A minibinder at the strand edge of an acyl-CoA thioesterase

The surface covered by the binder comprised an exposed β-strand, an adjacent helix and several flanking loops of an acyl-CoA thioesterase from Alphaproteobacteria.

Target sequence: MSRPGFRPRTAYRRWHPIVTRWNDNDAYGHVNNAVYYIWYDSAVNAVLIETGLLDIANGDTRTFAVASECRYAFPLAYPEPVAIGLSLQAIGRSSLTWQLGAFRDGVAEAAAEGSFVQVCVDRATQRPVAVPQGWRERLDAFLSELPAEPENAAWT

Starting sequence of the 87-residue minibinder: SDFLEDYDEEILEIIEEMIEEILELVEEEGENAAVVVADNYDELIELYEEAAKGWIVDRTLLLNLPVESEDGEEIRKFILALRRKEN

Backbone model:
Amino acid sequence: MSRPGFRPRTAYRRWHPIVTRWNDNDAYGHVNNAVYYIWYDSAVNAVLIETGLLDIANGDTRTFAVASECRYAFPLAYPEPVAIGLSLQAIGRSSLTWQLGAFRDGVAEAAAEGSFVQVCVDRATQRPVAVPQGWRERLDAFLSELPAEPENAAWT
Amino acid sequence: SDFLEDYDEEILEIIEEMIEEILELVEEEGENAAVVVADNYDELIELYEEAAKGWIVDRTLLLNLPVESEDGEEIRKFILALRRKEN
């Protein structure tokens, strides 16, 4: 019954607002679980675009989403305001791993928590390439700081 | 296709770890856990609606692996790890 605590709002380095849509809700009146991946995808790419790293029109390096995980604490529903908190968990050789939380406006606890893994690809070939050095230098600012002690619900 | 041969070991290890976490849930929970897989969004919606009747979606994992193909097809897997609702 008890679930481990999700990361608090203070764990996240950046925030991305989501305007929920009528069609986000499933037949049970809650946001379909697959919609969260669309939110995560939008949030991480918005950061890359805003920093000037991802240049959709002219850049030589693009990103490709290869994996995403999401855990759910409680449902969200249109028309609730939602925000996605994100931090960069890891920069690998060719990969970026983001940590994300979905929060309802006015509620302290995360409704969902997930990860989103991108690989850098060459624009022309669409094959994996190393994360560019200029990306690494700029993305360091988004690396998550691990808490000294994780904020957890008691397991006992 | 051989698209997975283009990914380095780093990406495959990340995916393997995510899958292993789901398998550990199933092993630990026995009859109180289940795993279902959908290959597309429509199937995912159907599986989720069926699951909601007696299960809680504990977590989901999306794998989105491009396939070398002239049509640009992608292998997409949605994996749902479910826990039985308490009575």
């Amino acid at each position: 019954m008890s679930r481990p605590g999700f990361r608090p709002r203070t764990a996240y380095r950046r925030w991305h607002p989501i305007v929920t849509r009528w069609n986000d809700n499933d037949a049970y009146g809650h946001v379909n679980n697959a919609v969260y991946y669309i939110w995560y995808d939008s949030a991480v790419n918005a950061v890359l675009i805003e920093t000037g790293l991802l240049d959709i029109a002219n850049g030589d390096t693009r990103t490709f989403a290869v994996a995403s995980e999401c855990r759910y604490a409680f449902p969200l529903a249109y028309p609730e305001p939602v925000a996605i908190g994100l931090s960069l968990q890891a920069i690998g050789r060719s990969s970026l791993t983001w940590q994300l939380g979905a929060f309802r406006d006015g509620v302290a606890e995360a409704a969902a928590e997930g990860s989103f893994v991108q690989v850098c690809v060459d624009r022309a070939t669409q094959r994996p390439v190393a994360v560019p050095q200029g990306w690494r230098e700029r993305l360091d600012a988004f690396l998550s700081e691990l808490p000294a002690e994780p904020e957890n619900a008691a397991w006992t | 296709s051989d698209f997975l041969e283009d990914y380095d070991e780093e990406i495959l290890e990340i995916i393997e770890e995510m899958i292993e976490e789901i398998l550990e849930l199933v092993e630990e929970e026995g009859e109180n856990a289940a795993v279902v897989v959908a290959d597309n969004y429509d199937e995912l919606i159907e599986l989720y609606e069926e699951a909601a009747k007696g299960w809680i979606v504990d977590r989901t994992l999306l794998l989105n692996l491009p396939v070398e193909s002239e049509d640009g097809e992608e292998i997409r897997k949605f994996i749902l790890a479910l826990r039985r609702k308490e009575n």

The binder's second strand paired with the target between Val66 and Cys70. Its first helix lay across target Val66 and Ser95, while its second faced target Asn33 and Ala34. Each variant was made from the running best, initially this design, and compared with it. All structures and binding outcomes were computed rather than measured, and may be mistaken.

1. Asp8→Asn and Leu65→Val gave a binder predicted to be on par with the running best. Loop residue 8 lost its salt bridge to target Arg93 and its hydrogen bond to Ser94, while strand residue 65 only grazed the target in either form. The aspartate's contacts appeared dispensable in this setting, and the starting design was retained.

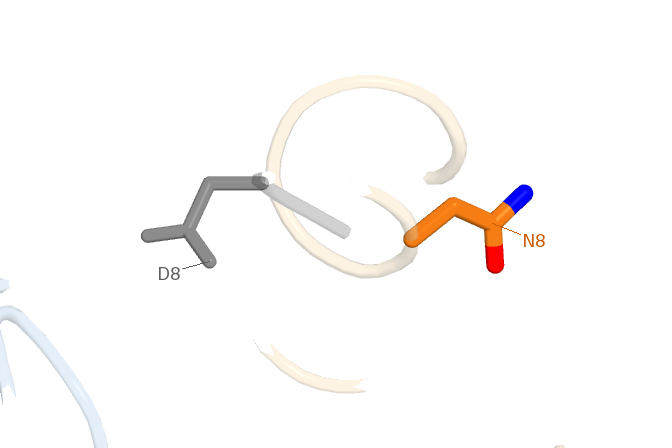
Asp8→Asn, with the old side chain (gray) overlaid on the pose of the new (orange) and no target residue (blue elsewhere) near enough to draw. In every panel, a dashed line is a polar contact in that particular model; some don't hold up in repeat predictions, and the text doesn't count them.

2. The modelled grip of the Glu10→Gln, Glu21→Leu variant was about as tight as before. In the first helix, Glu10 had hydrogen-bonded to target Ser95 and the backbone of Arg93 and Ser94, a patch that glutamine only brushed. Leu21 removed a negative charge near target Glu69. Lost bonds and relieved repulsion may have cancelled out; neither substitution was kept.

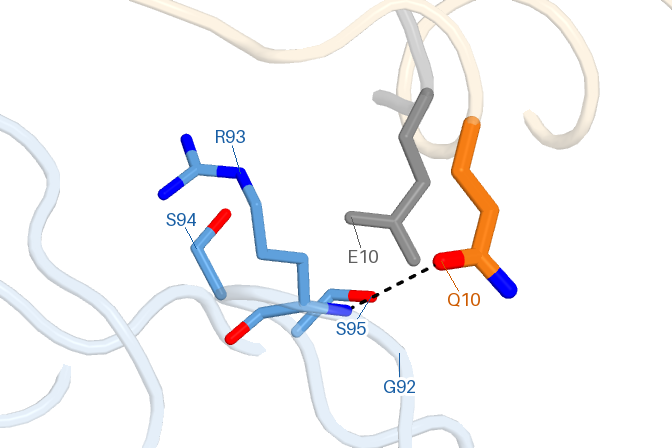
Glu10→Gln beside target Gly92, Arg93, Ser94 and Ser95.

3. The Thr60→Phe, Pro66→Leu variant showed far poorer predicted binding and could not be placed reliably on the target. On the pairing strand, Thr60 had hydrogen-bonded to target Tyr37 and Tyr72, and Pro66 had rested against target Phe64. A bulky ring without a hydroxyl plausibly fitted badly between the tyrosines, although the two substitutions were not separated.

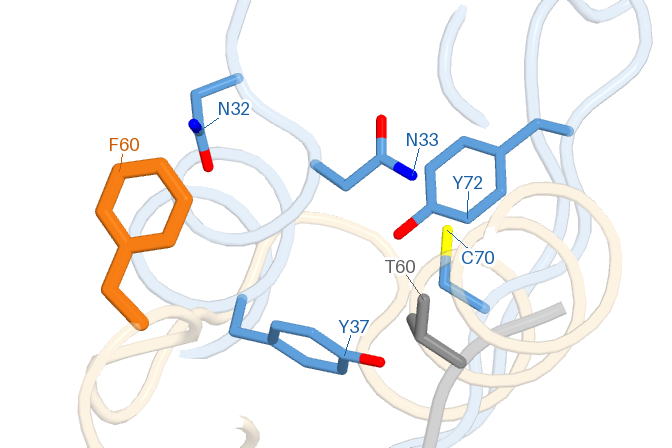
Thr60→Phe overlaid on the earlier pose, with target Asn33, Tyr37, Cys70 and Tyr72.

4. Carrying Asp8→Tyr, Tyr48→Glu and Ala52→Thr, the binder was expected to attach more firmly, and it became the running best. In the second helix, Tyr48 had simply leaned on target Asn33, whereas Glu48 also hydrogen-bonded to Asn32 and Asn33, despite the nearby charge of target Asp26. Tyr8 gave up the aspartate's contacts, and loop residue 52 still only skimmed target Tyr28. Since a carboxylate suits asparagine amides, Glu48 was the likeliest contributor, but it was not tested alone.

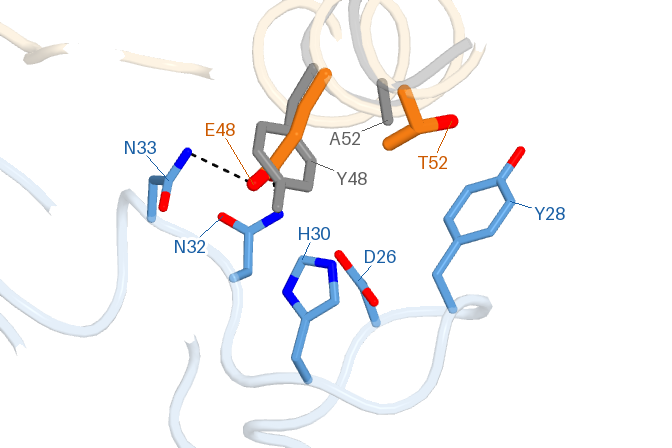
Tyr48→Glu and Ala52→Thr with target Asp26, Tyr28, His30, Asn32 and Asn33.

5. For the Ile45→Val variant, the computed verdict was an equivalent binder. Both side chains made only glancing contact with target Asn32 from the second helix, so the missing methyl group probably mattered little. The running best was unchanged.

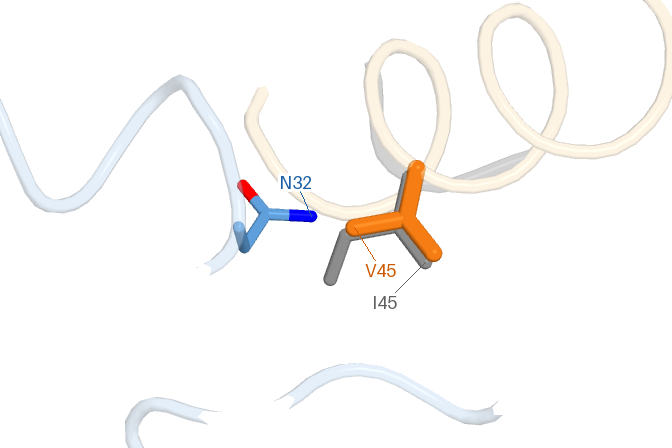
Ile45→Val next to target Asn32.

6. Tyr41→Phe was predicted to give a far poorer binder than the running best, with no dependable bound arrangement. Tyr41, in the second helix, had lain against target Ala34, and the substitution removed only its hydroxyl. This suggested a role for that polar group, but the packing contact did not explain so large a loss.

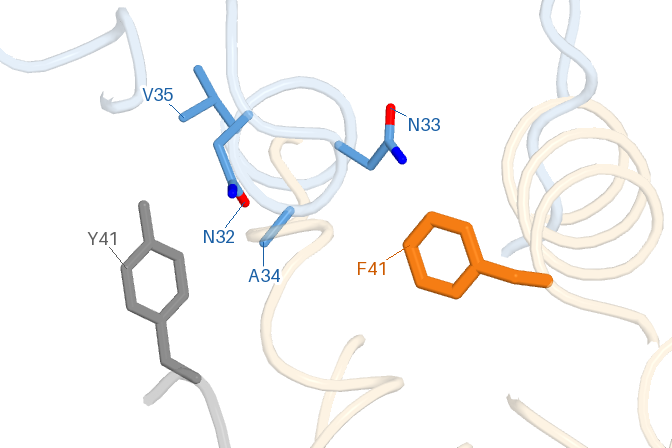
Tyr41→Phe overlaid on the earlier pose, with target Asn32, Asn33, Ala34 and Val35.

7. The Tyr8→Asp, Ile45→Val variant had a tighter modelled grip, and both substitutions were carried forward. Where Tyr8 had lacked a steady partner, the restored aspartate formed a salt bridge with target Arg93, hydrogen-bonded to Ser94 and touched Pro128. Because Val45 alone had made little difference, the gain probably came from returning a small acid to this basic, polar loop.

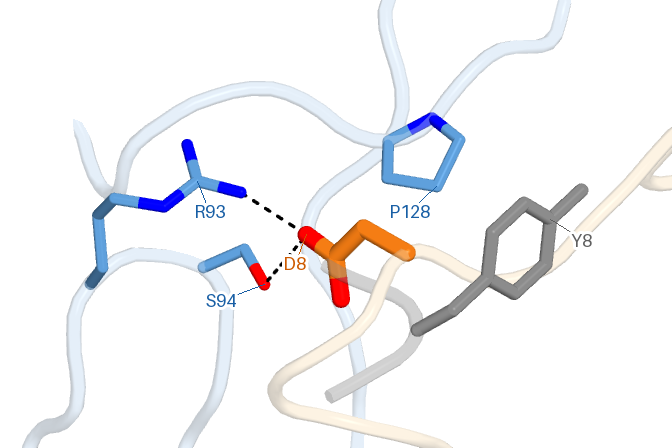
Tyr8→Asp with target Arg93, Ser94 and Pro128.

8. The Met18→Val variant showed much weaker predicted binding. From the first helix, methionine had reached target Ala67 and Ser68, whereas valine met Glu69 instead. A long, flexible side chain probably covered these small residues better, and β-branched valine may also have been less comfortable in the helix.

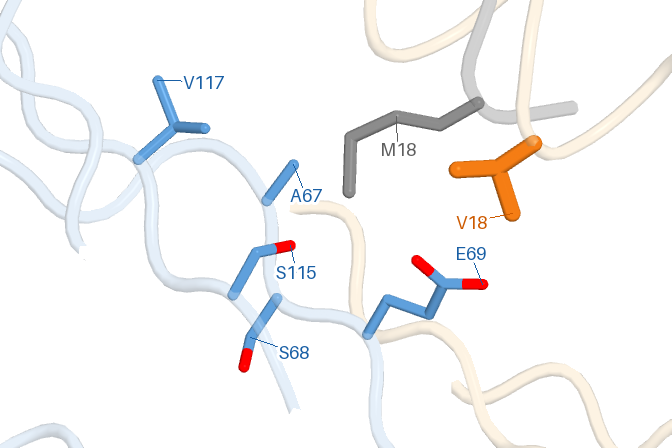
Met18→Val with target Ala67, Ser68, Glu69, Ser115 and Val117.

9. With Asp6→Glu, Arg59→Gln and Leu62→Lys, the binder was expected to attach far less firmly, and its position became uncertain. Asp6 had been peripheral, but on the pairing strand Arg59 had formed a salt bridge with target Glu69, and Leu62 had packed against target Tyr37. Losing the ion pair or putting a charge against the ring could each have been costly.

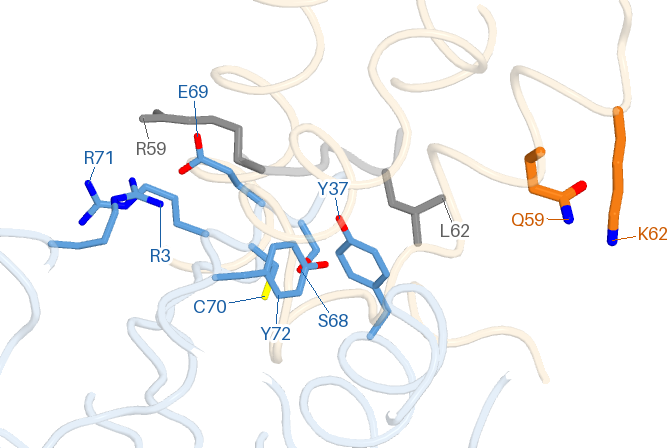
Arg59→Gln and Leu62→Lys overlaid on the earlier pose, with target Tyr37, Ser68, Glu69 and Arg71.

10. The computed verdict on Thr60→Ser was an impaired binder. Serine preserved the hydrogen bonds to target Tyr37 and Tyr72 and the backbone pairing with Cys70, but no longer packed against Tyr37. The site therefore seemed to use threonine's methyl group in addition to its polar contacts.

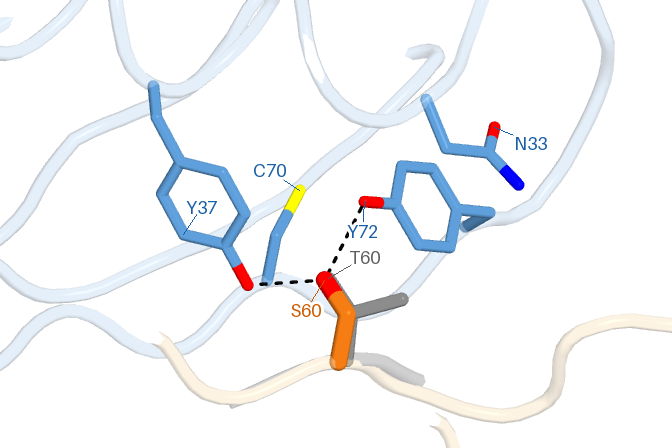
Thr60→Ser with target Asn33, Tyr37, Cys70 and Tyr72.

11. Glu10→Gln, Val57→Ile and Asp58→Met yielded a predicted binder far inferior to the running best, without a trustworthy placement. Val57 had packed against target Tyr72, while Asp58 had paired with that residue's backbone and formed a salt bridge with target Arg3. Gln10 had been tolerated in variant 2, which tentatively implicated the substitutions at the start of the strand.

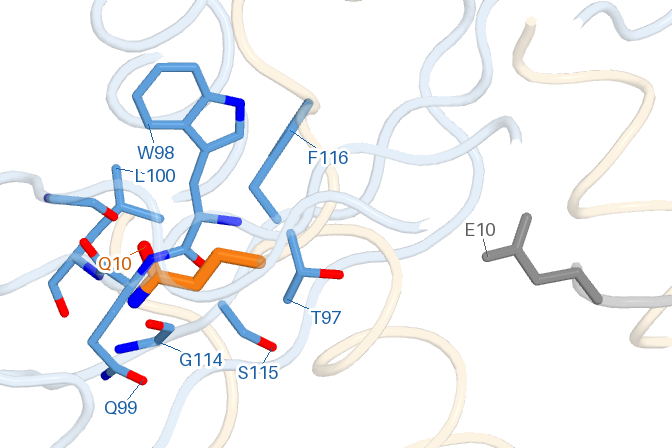
Glu10→Gln overlaid on the earlier pose, with target Thr97, Trp98, Gln99 and Phe116.

12. The Asp2→Glu variant's modelled hold was neither appreciably tighter nor looser, and it was not adopted. Either acid formed a salt bridge with target Arg62, suggesting that the binder's N-terminal loop could accommodate the extra length.

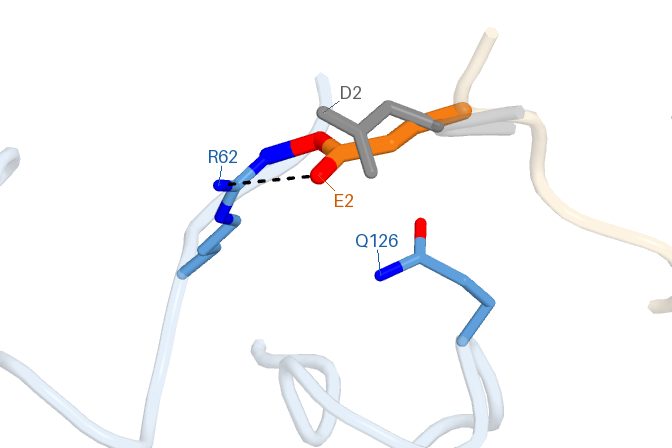
Asp2→Glu with target Arg62 and Gln126.

13. The Glu10→Leu, Glu48→Phe variant showed a large fall in predicted binding. Leu10 lost the hydrogen bonds to target residues Arg93 through Ser95. Phe48 still touched target Asn33 but no longer hydrogen-bonded to it or to Asn32. Hydrophobic groups thus faced two polar patches, a plausible cause of the decline, though the share of each was unresolved.

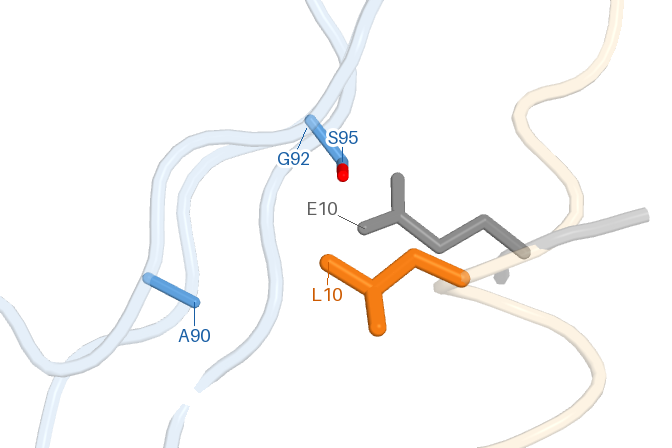
Glu10→Leu, with the old binder overlaid on the new pose, near target Ala90, Gly92 and Ser95.

14. Bearing Glu5→His, Tyr7→Ser and Asn64→Gln, the binder was expected to attach with about equal firmness. Residue 5 lost its salt bridge to target Arg127, and residue 7 moved from target Val66 to Pro128. Gln64 kept the strand pairing and added packing against target Phe64 and Val66, while binder Phe3 gained hydrophobic contacts. These gains may have balanced the losses, and the running best stood.

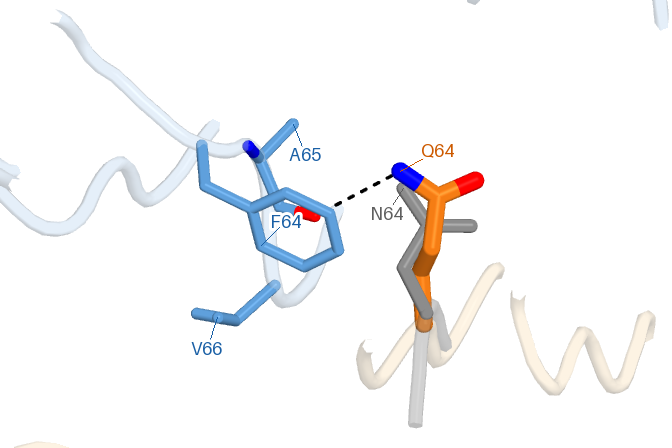
Asn64→Gln with target Phe64, Ala65 and Val66.

15. For Glu10→Gly with Asp58→Ile, the computed verdict was a severely impaired binder with no well-defined complex. Glycine removed the side chain that had bonded to target Ser94 and Ser95 and may have loosened the first helix. Isoleucine removed the charge paired with target Arg3. Both variants lacking Asp58 had now fared badly, although neither isolated it.

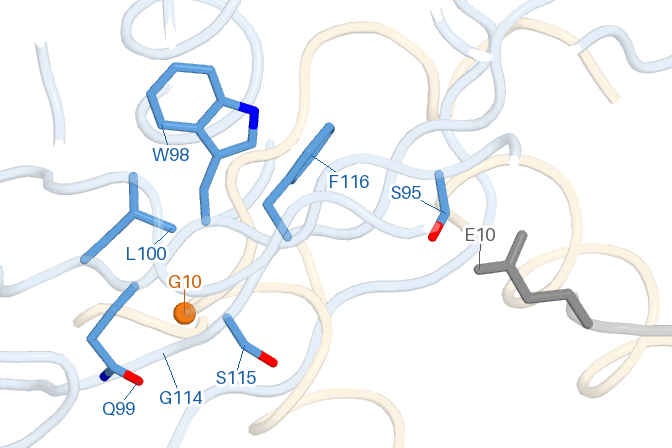
Glu10→Gly overlaid on the earlier pose, with target Ser95, Trp98, Gln99 and Phe116.

16. Ile11→Val, Ile15→Met and Asn64→Gly were predicted to make a much poorer binder than the running best, and its docking was unreliable. Both isoleucines had covered target Val66, with Ile11 also reaching Val119, while Asn64 had paired with the Val66 backbone. Altered hydrophobic packing, a more flexible strand, or both could have been responsible.

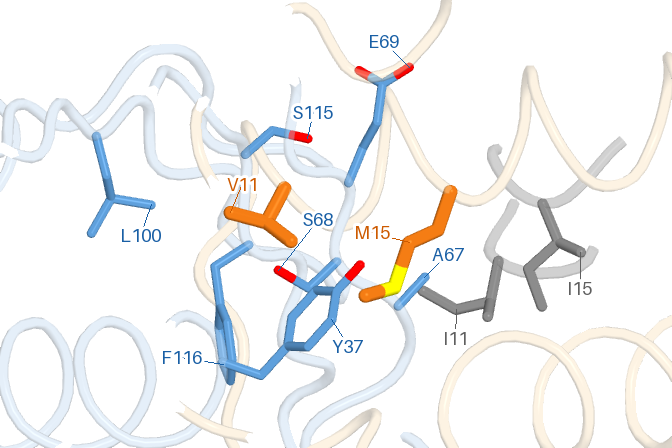
Ile11→Val and Ile15→Met overlaid on the earlier pose, with target Tyr37, Ala67, Ser68 and Phe116.

17. The Ile56→Glu variant's modelled grip was far tighter, making it the running best. Neither residue at this loop position touched the target steadily. The binder shifted, so that its Phe3 backbone and Asp6 engaged target Arg127, while its Glu10 lost contacts with target Arg93 and Ser94. Glutamate may have suited an exposed loop better than isoleucine, but no direct contact accounted for the gain.

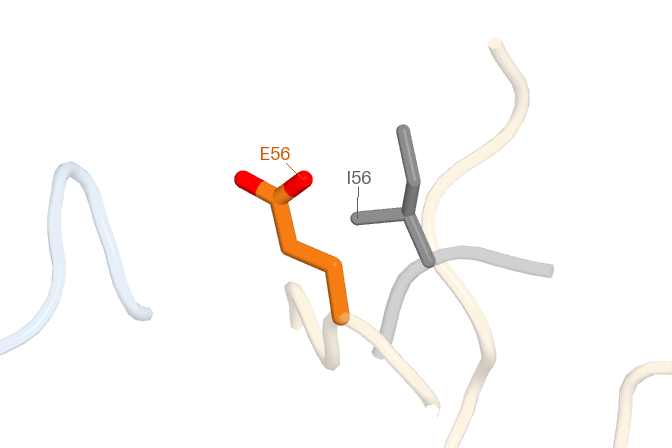
Ile56→Glu, with no target residue near enough to draw.

18. Carrying Tyr41→Val and Leu82→Ala, the binder was expected to attach about as firmly as before, and neither substitution was retained. Tyr41 by now packed against target Tyr37, Ile38 and Asp41 and hydrogen-bonded to the last; valine kept only the Ile38 contact. Leu82, in the third strand, had been marginal. New packing between binder Val45 and target Val35 perhaps compensated. The hydroxyl removed in variant 6 was therefore not always required.

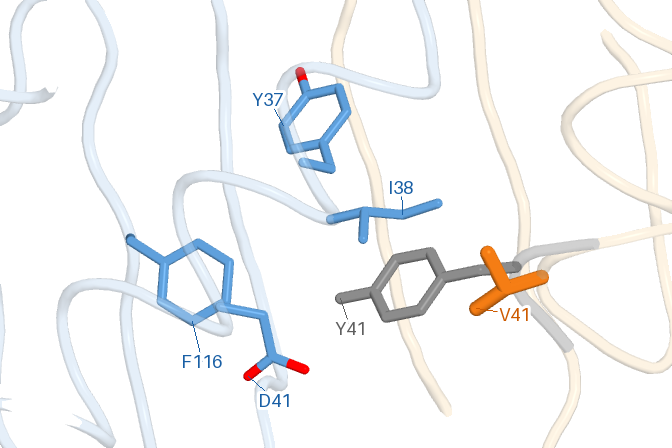
Tyr41→Val with target Tyr37, Ile38, Asp41 and Phe116.

The best design overall was variant 17, which differed from the start by Ile45→Val, Tyr48→Glu, Ala52→Thr and Ile56→Glu. It was predicted to bind far better than the starting design, through a confidently modelled interface.

Final sequence: SDFLEDYDEEILEIIEEMIEEILELVEEEGENAAVVVADNYDELVELEEEATKGWEVDRTLLLNLPVESEDGEEIRKFILALRRKEN

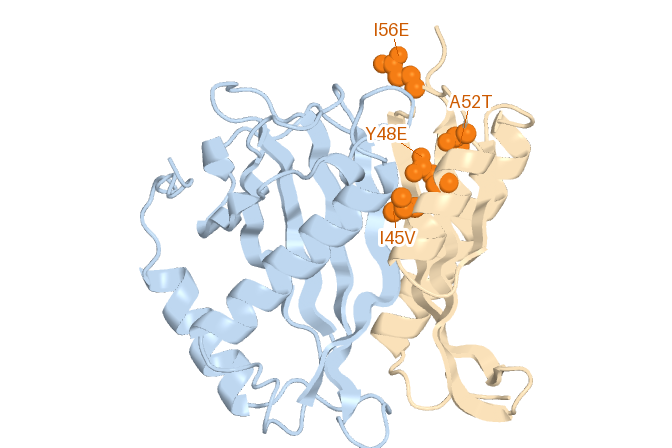
The final complex, with the target pale blue, the binder pale orange and side chains that differ from the start as orange spheres.

Taken together, the predictions favored a binder strand paired with the target's edge through positions 58, 60, 62 and 64. The clearest side-chain preferences were threonine at 60, offering both hydroxyl and methyl to the target's tyrosines, and methionine over valine at 18, above target Ala67. Combined substitutions gave weaker support for keeping Asp58 and Arg59 charged, Leu62 hydrophobic against target Tyr37, and Ile11 and Ile15 over the target's valines.

Around this core, the predictions favored acids: aspartate at binder position 8 near target Ser94, glutamate at 48 facing target Asn32 and Asn33, and glutamate at 56 despite its lack of contacts. They disfavored phenylalanine at binder position 41, although valine was tolerated in a later background. They also argued against shrinking Thr60 or Met18, making Glu10 and Glu48 hydrophobic together and, less certainly, placing a ring at 60, a charge at 62 or glycine at 64.